Side-chain recognition between a minibinder and UPF0178 protein U473_02870

Target, UPF0178 protein U473_02870 from Bacillota: MKILVDADAMPVKKEIVNVAKEFHLPVIMFADTSHLIDDGYSKVITVDKGRDSVDMKLVQYVKANDIVITQDYGVATMVLAKQAFAMHPNGFLFQADNLDQLLFERYLSQKSRRAGIKTSGPKKRSKGANHLFEFEFRKLVQRVYFMIK

Starting minibinder, 69 residues: QSTVDALIRIGLRTARYGQPHATAEEVAGFLRDFPRRRIFRAFLPPEDLARFQRVLRELAEEVERRARQ

Co-folded model of the target and the binder:
């Protein structure tokens, strides 16, 4: 069981590491070469922008019962297909029933933008979102940690 | 069971339940577009990728056929 992080623009890196240290779990942070991560705990895998995506490299490392922190719905889909867990930095768990709606809404939004129809951009991250994530992430880690013992 | 079987199930469920009142065109478009994303090409063996794309394309064609009736 390990924690895999799409570290590009990840707002909750500190919270991930706090919980991971509590349970002595390995953390792997995936970032492109334009980012520098050094928290003294995490393993960092750097990906060249011109060759691979962070998403592609991250998914390569996913095994069953791993926990992935990602904002990317395609990554979350692959993670679930590999019998692992995916959590958004806003503190919600990707599940089969919420993923169906999210994938289709994403597709329609992308189609609207290609046709020149303006859509709402991402909403501003709410106050307290990092605390909510840490709380929900700790609950998930506890559940998975004791499930596989 | 297999990764590709799970992906096919996700694609089919999303097309059926992902947006109530979606038009046949929107559903068929999703079914054709979803398995073409780069992440699936990167990680699926060629035979699994081909099956994933074929199953969803055949369903898109069925959705379009039913909409013409």
């Amino acid at each position: 069981m390990k924690i895999l992080v799409d570290a590009d623009a990840m707002p909750v890196k500190k919270e991930i590491v706090n919980v991971a240290k509590e349970f002595h779990l390995p953390v792997i942070m995936f970032a492109d070469t334009s980012h520098l991560i050094d928290d003294g705990y995490s393993k960092v895998i750097t990906v060249d922008k011109g060759r691979d995506s962070v998403d592609m490299k991250l998914v390569q490392y996913v095994k069953a019962n791993d926990i992935v922190i990602t904002q990317d719905y395609g990554v979350a889909t692959m993670v679930l297909a590999k019998q692992a867990f995916a959590m958004h930095p806003n503190g919600f768990l990707f599940q089969a029933d919420n993923l169906d709606q999210l994938l289709f809404e994403r597709y329609l939004s992308q189609k609207s933008r290609r046709a020149g129809i303006k859509t709402s951009g991402p909403k501003k991250r709410s106050k307290g979102a990092n605390h909510l994530f840490e709380f929900e992430f700790r609950k998930l880690v506890q559940r998975v940690y004791f499930m596989i013992k | 069971q297999s990764t590709v079987d799970a992906l096919i199930r996700i694609g089919l469920r999303t097309a059926r339940y992902g947006q109530p009142h979606a038009t046949a065109e929107e559903v068929a478009g999703f079914l054709r577009d979803f398995p073409r994303r780069r992440i699936f090409r990167a990680f699926l063996p060629p035979e699994d990728l081909a099956r994933f794309q074929r199953v969803l394309r055949e369903l898109a064609e069925e959705v379009e056929r039913r909409a013409r009736q």

The site was mostly helical. Target M56, V59, T77, M78 and A81 formed a largely nonpolar patch facing binder helices 1 and 3, while target D100, L103, F104, Y107 and L108 met helices 1 and 2. Residues cited with numbers below 50 are the binder's, and the rest are the target's. Every structure and outcome here was computed, with nothing measured in a laboratory.

1. F30S was computed to be unfavorable relative to the starting design. On helix 2, F30 had rested against target L103, F104 and Y107, with a backbone hydrogen bond to Y107. The variant had no reliable placement on the target. Serine retains the backbone, so the likely loss was the ring that filled this hydrophobic cluster.

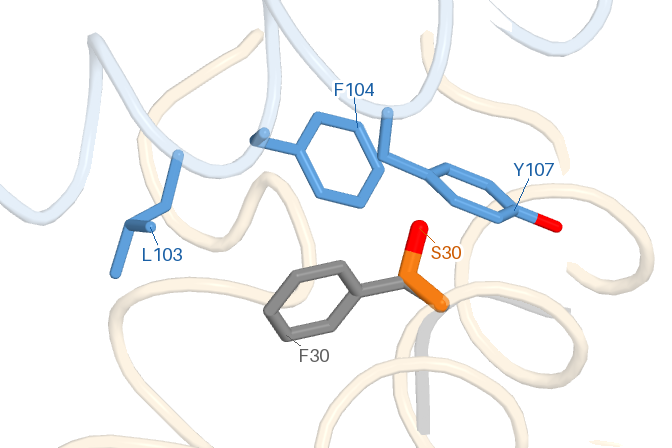
F30S on the earlier design's pose, with the old side chain gray, the new one orange and target L103, F104 and Y107 blue. These views use one predicted model apiece and draw its polar contacts as dashes; the description keeps to bonds found in a majority of the models.

2. R13K+F34T came out behind the starting design in the prediction. R13 on helix 1 had formed a salt bridge with target D100, and F34 on helix 2 had touched T77 and L103. Lysine kept the charge but threonine offered little nonpolar surface. No convincing complex emerged, and either substitution could have been responsible.

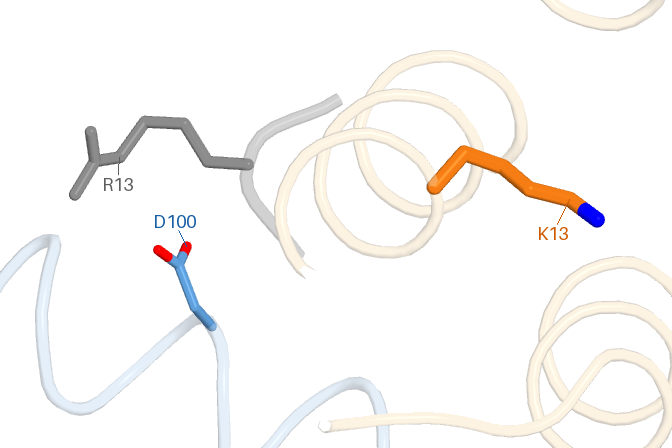
R13K on the earlier design's pose, beside target D100.

3. With L7Q+R13Y, the modelled interface deteriorated. Glutamine put a polar amide on helix 1 where leucine had met target M78 and A81, and tyrosine removed the charge paired with D100. Both were plausible reasons for the uncertain binding mode, and their effects could not be separated.

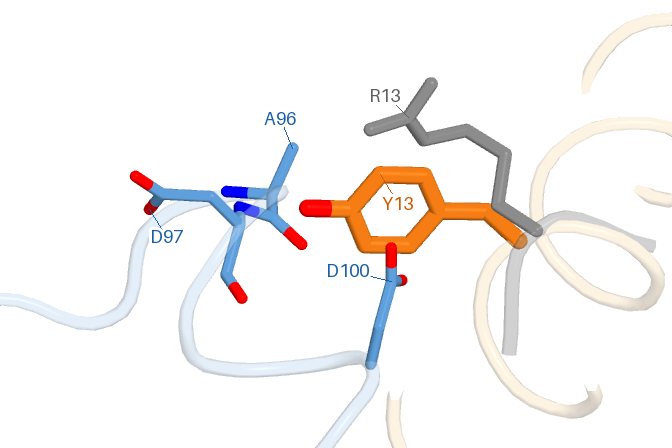
R13Y on the earlier design's pose, near target A96, D97 and D100.

4. E26F+F30V also fell behind in the prediction. E26 on helix 2 had leaned on target L108, but no dependable pose showed whether a ring could do likewise. Valine, though hydrophobic, may have been too short to span L103, F104 and Y107. The starting design remained the running best.

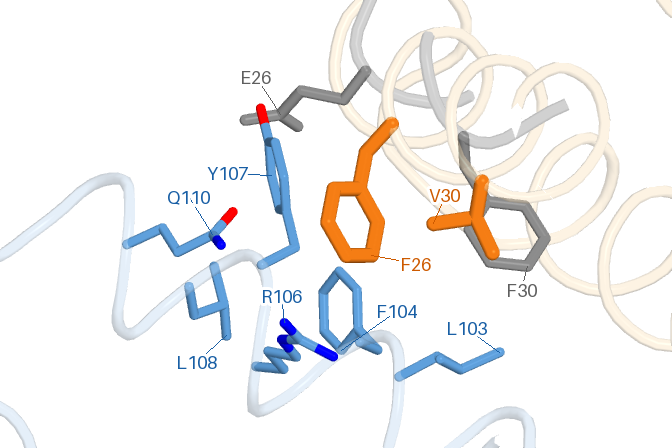
E26F+F30V with target L103, F104, Y107 and L108.

5. R37I+L49A was computed to be strongly favorable and became the running best. R37, in a loop, had only grazed target L103, Y107 and Q110. Neither I37 nor position 49 on helix 4, before or after substitution, held a consistent target contact. Elsewhere, binder I10 gained L99 and I39 exchanged V75 for D55 and M56, while A42 lost M56. The benefit may have been an indirect resettling of the helices, attributable to neither substitution alone.

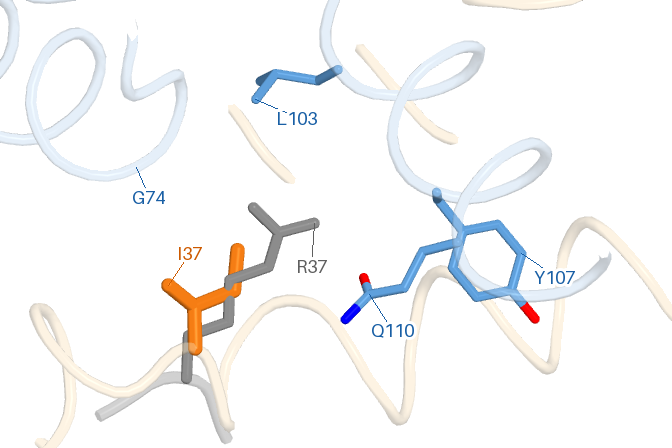
R37I with target G74, L103, Y107 and Q110.

6. R13K, now alone, came out far behind the new running best in the prediction. Arginine had lain against target A96 and D100 while forming its salt bridge, whereas the lysine variant could not be placed with confidence. Positive charge was apparently insufficient: the longer reach and multiple hydrogen-bond donors of arginine probably mattered too.

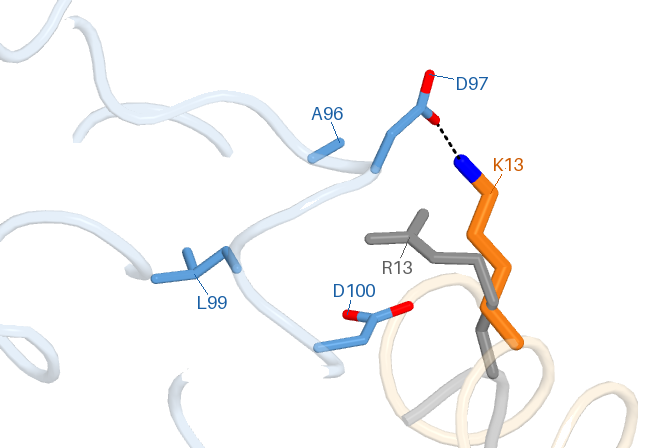
R13K with target A96, D97, L99 and D100.

7. The modelled interface deteriorated sharply with T14R. On helix 1, threonine had hydrogen-bonded to target D100 and nestled against D100, L103 and F104. Although an acid lay nearby, the arginine variant found no reliable pose, suggesting that this enclosed position had too little room for a long, charged side chain.

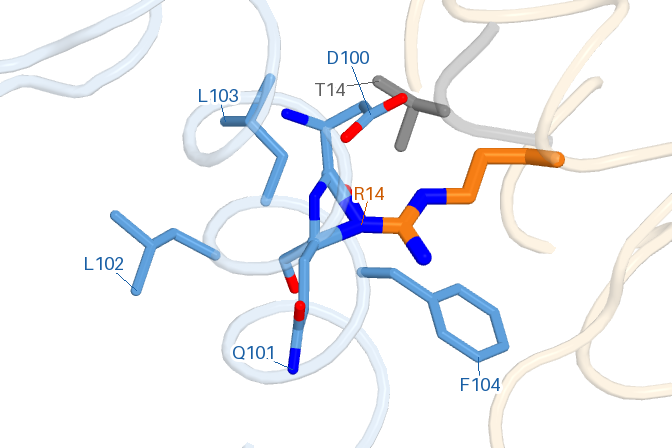
T14R with target D100, Q101, L103 and F104.

8. F30I+F34S was computed to be strongly unfavorable. In the running best, F30 covered target F104 and Y107, and F34 covered L103. Losing both helix 2 rings left the binder without a clear placement. Isoleucine preserved hydrophobicity at one position, but the pair probably supplied too little surface.

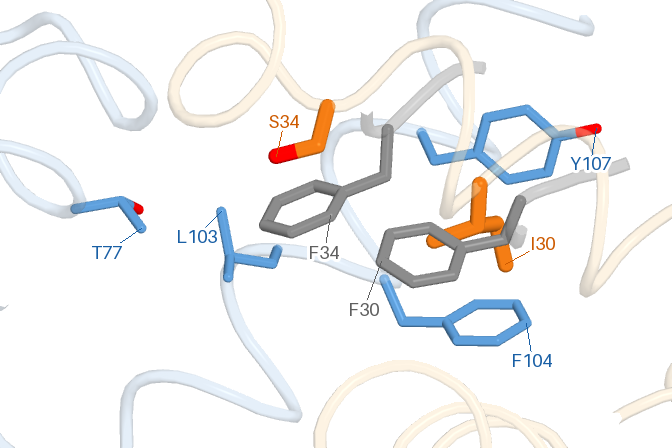
F30I+F34S on the earlier design's pose, with target T77, L103, F104 and Y107.

9. A15I+F34M finished far behind in the prediction. A15 on helix 1 had brushed target F104 and F34 had touched L103, but neither replacement kept a steady target contact. Binder F30 picked up L103, I10 gained D100 and R13 gained D97, while L7 lost A81 and I10 lost T77 and L99. Helix 1 seemed to have shifted off its nonpolar partners, through either substitution or both.

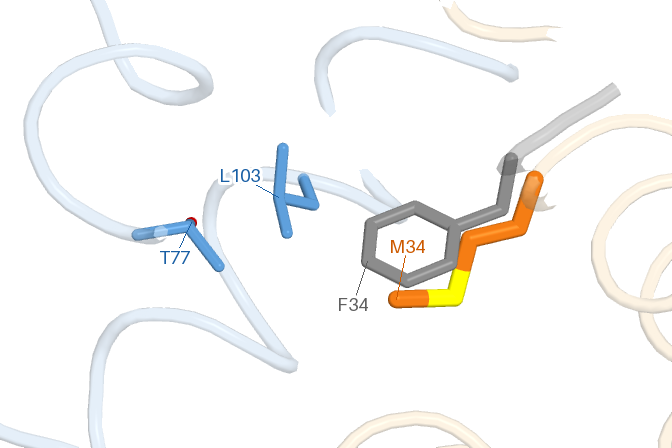
F34M with target T77 and L103.

10. T14Y+Q19Y made the modelled interface deteriorate greatly. Both helix 1 residues had touched target F104, and T14 also held its hydrogen bond to D100. Tyrosines can pair with a phenylalanine ring, but no trustworthy arrangement appeared. Crowding at position 14 would fit the T14R result, though Q19Y may have contributed.

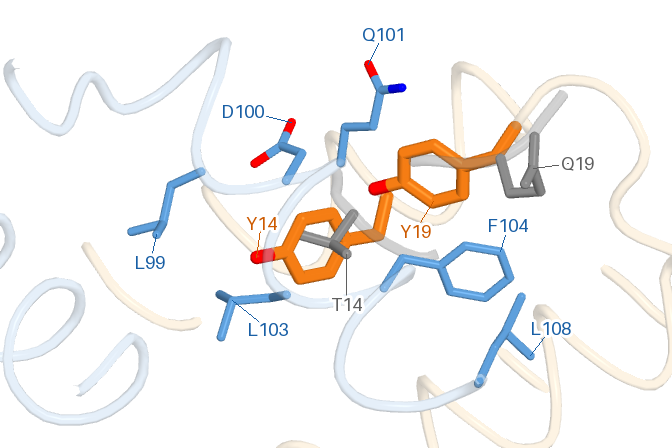
T14Y+Q19Y with target D100, L103, F104 and L108.

11. G29I+D33Q was computed to be highly unfavorable. On helix 2, G29 had lain at the edge of target Y107 and D33 directly against it. The variant's position was unresolved. Adding a branched side chain may have obstructed the tyrosine's approach, or the longer, neutral glutamine may have fitted it less well than aspartate.

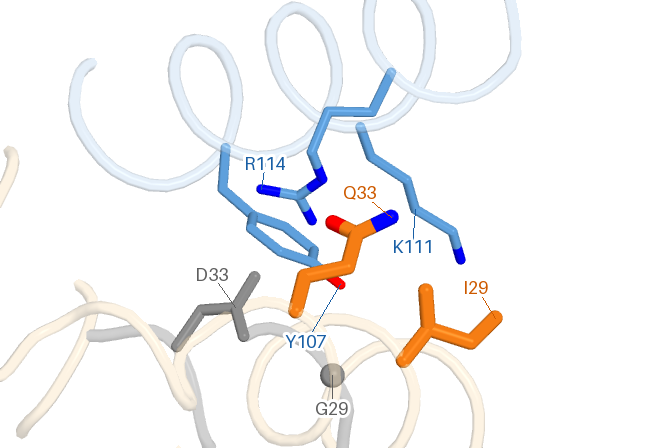
G29I+D33Q on the earlier design's pose, near target Y107, K111 and R114.

12. Q19L came out ahead in the prediction and was carried into the running best. Glutamine, late in helix 1, had touched target F104, yet leucine made no lasting target contact. Instead, binder Y17 came to lie on D100, Q101 and F104, while R13 lost its packing with A96 and T14 its hydrogen bond to D100. Leucine probably helped indirectly, by favoring a local conformation that presented the tyrosine.

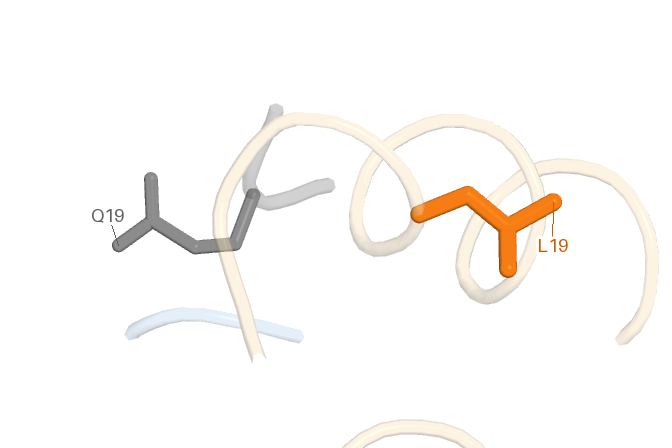
Q19L with the old binder laid onto the new pose and no target residue near enough to draw.

13. With T3I+A22G, the modelled interface improved, and both substitutions joined the running best. T3, early in helix 1, had skimmed target M78, A81 and K82. Isoleucine settled against K82, whose long hydrocarbon stem can suit a nonpolar partner. In the loop, A22 had touched F104, which glycine scarcely reached. The new K82 contact was a plausible source of the gain, but glycine's flexibility could also have helped.

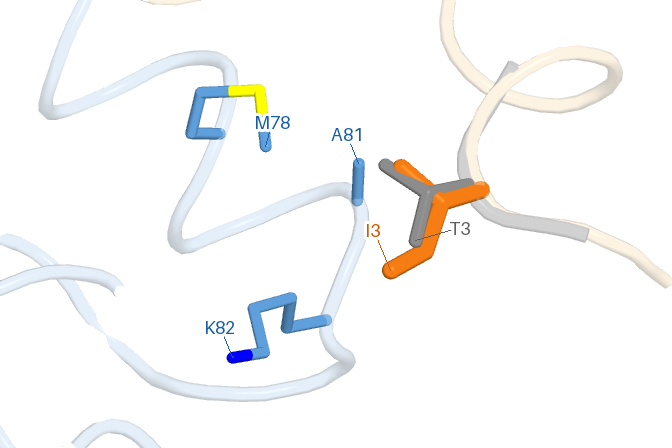
T3I with target M78, A81 and K82.

14. E26Q+F43N was computed to be strongly unfavorable. E26 had touched target L108, and F43 on helix 3 had spread across M56, V59, Q60, M78 and K82. No confident complex remained. Replacing that broad ring with a small amide seemed the greater disruption, although the loss of charge at position 26 was not tested separately.

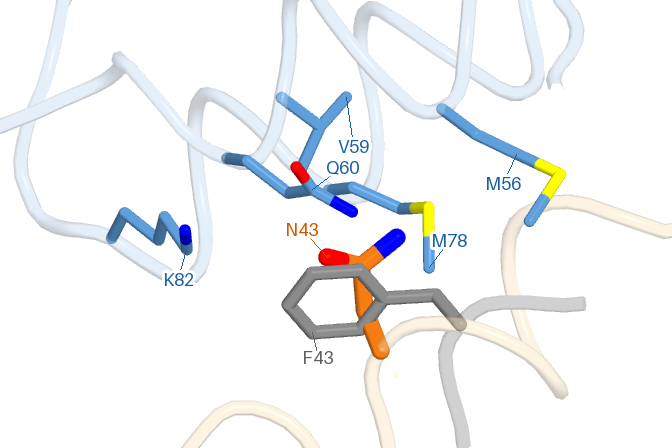
F43N with target M56, V59, Q60, M78 and K82.

15. Y17F+F30A came out far behind in the prediction. Y17 on helix 1 had lain over target D100, Q101 and F104 and hydrogen-bonded to E105. Phenylalanine lacked its hydroxyl, while alanine removed the F30 ring from F104 and Y107. The variant had no dependable pose. Since F30S alone had been unfavorable, this result could not establish the hydroxyl's value.

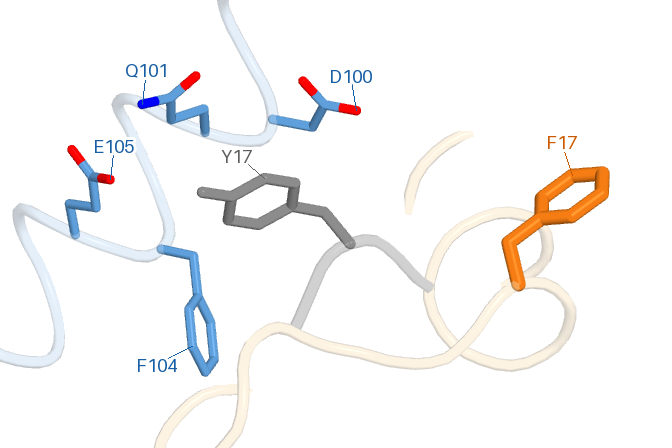
Y17F on the earlier design's pose, with target D100, Q101, F104 and E105.

16. Under G18L+F34V, the modelled interface deteriorated severely. G18 on helix 1 had made only glancing contact with target F104, and F34 had rested on L103. Leucine may have crowded a spot suited to glycine, or valine may have fallen short of L103. The uncertain placement did not distinguish these explanations.

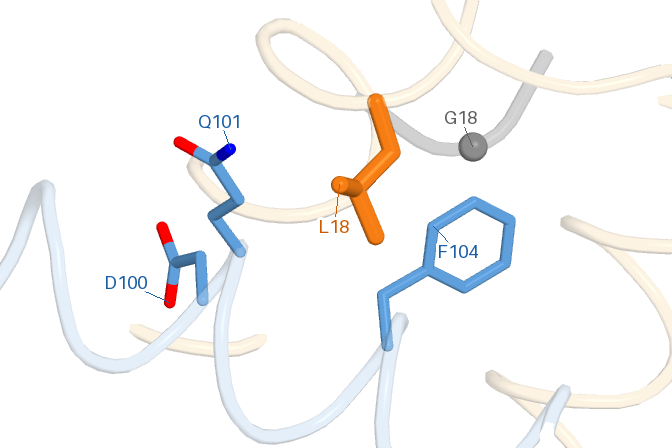
G18L with target D100, Q101 and F104.

17. I39A+F40L was computed to be very unfavorable. On helix 3, I39 had reached target D55, M56, V59, G74 and M78, and F40 had covered G74, T77 and M78. Both replacements were nonpolar but smaller, and the binder lost its defined position, probably because together they underfilled this patch.

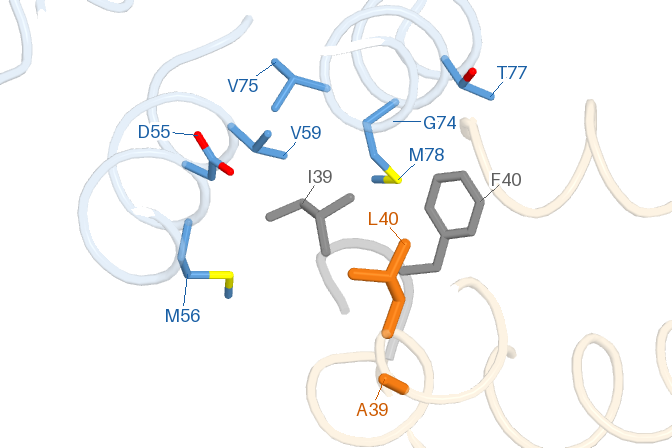
I39A+F40L on the earlier design's pose, with target M56, V59, G74, T77 and M78.

18. I3S+G18K ended far behind in the prediction, without a reliable pose. Serine gave up the nonpolar surface that had met target K82, and lysine added bulk and charge where glycine had just reached F104. Both variants replacing G18 fared poorly, but each carried another substitution.

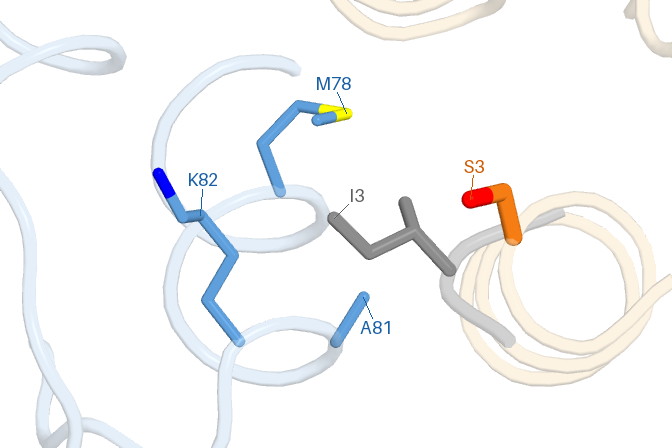
I3S on the earlier design's pose, with target M78, A81 and K82.

The best design overall was variant 13, carrying T3I+Q19L+A22G+R37I+L49A. Its interface was confidently predicted and came out far ahead of the starting design's.

Final minibinder: QSIVDALIRIGLRTARYGLPHGTAEEVAGFLRDFPRIRIFRAFLPPEDAARFQRVLRELAEEVERRARQ

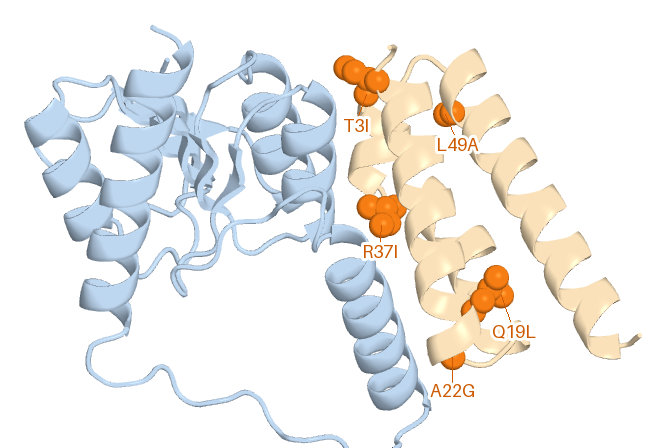
The final complex, with the target pale blue, the binder pale orange and side chains differing from the start as orange spheres.

The predictions favored large hydrophobic side chains on both parts of the site. Binder L7, I10, I39, F40 and F43 covered the patch around target M78, with I3 against K82, while the F30 and F34 rings met L103, F104 and Y107. At the acidic edge, they favored arginine at 13 and compact threonine at 14 beside target D100, with Y17 reaching F104 and E105. Leucine at 19 and the R37I+L49A pair appeared to help without steady contacts of their own.

The clearest choices to avoid were serine at 30, lysine at 13 and arginine at 14, each unfavorable alone in the predictions. Paired substitutions argued more tentatively against shrinking the other hydrophobic anchors or replacing the glycines at 18 and 29 with bulky side chains.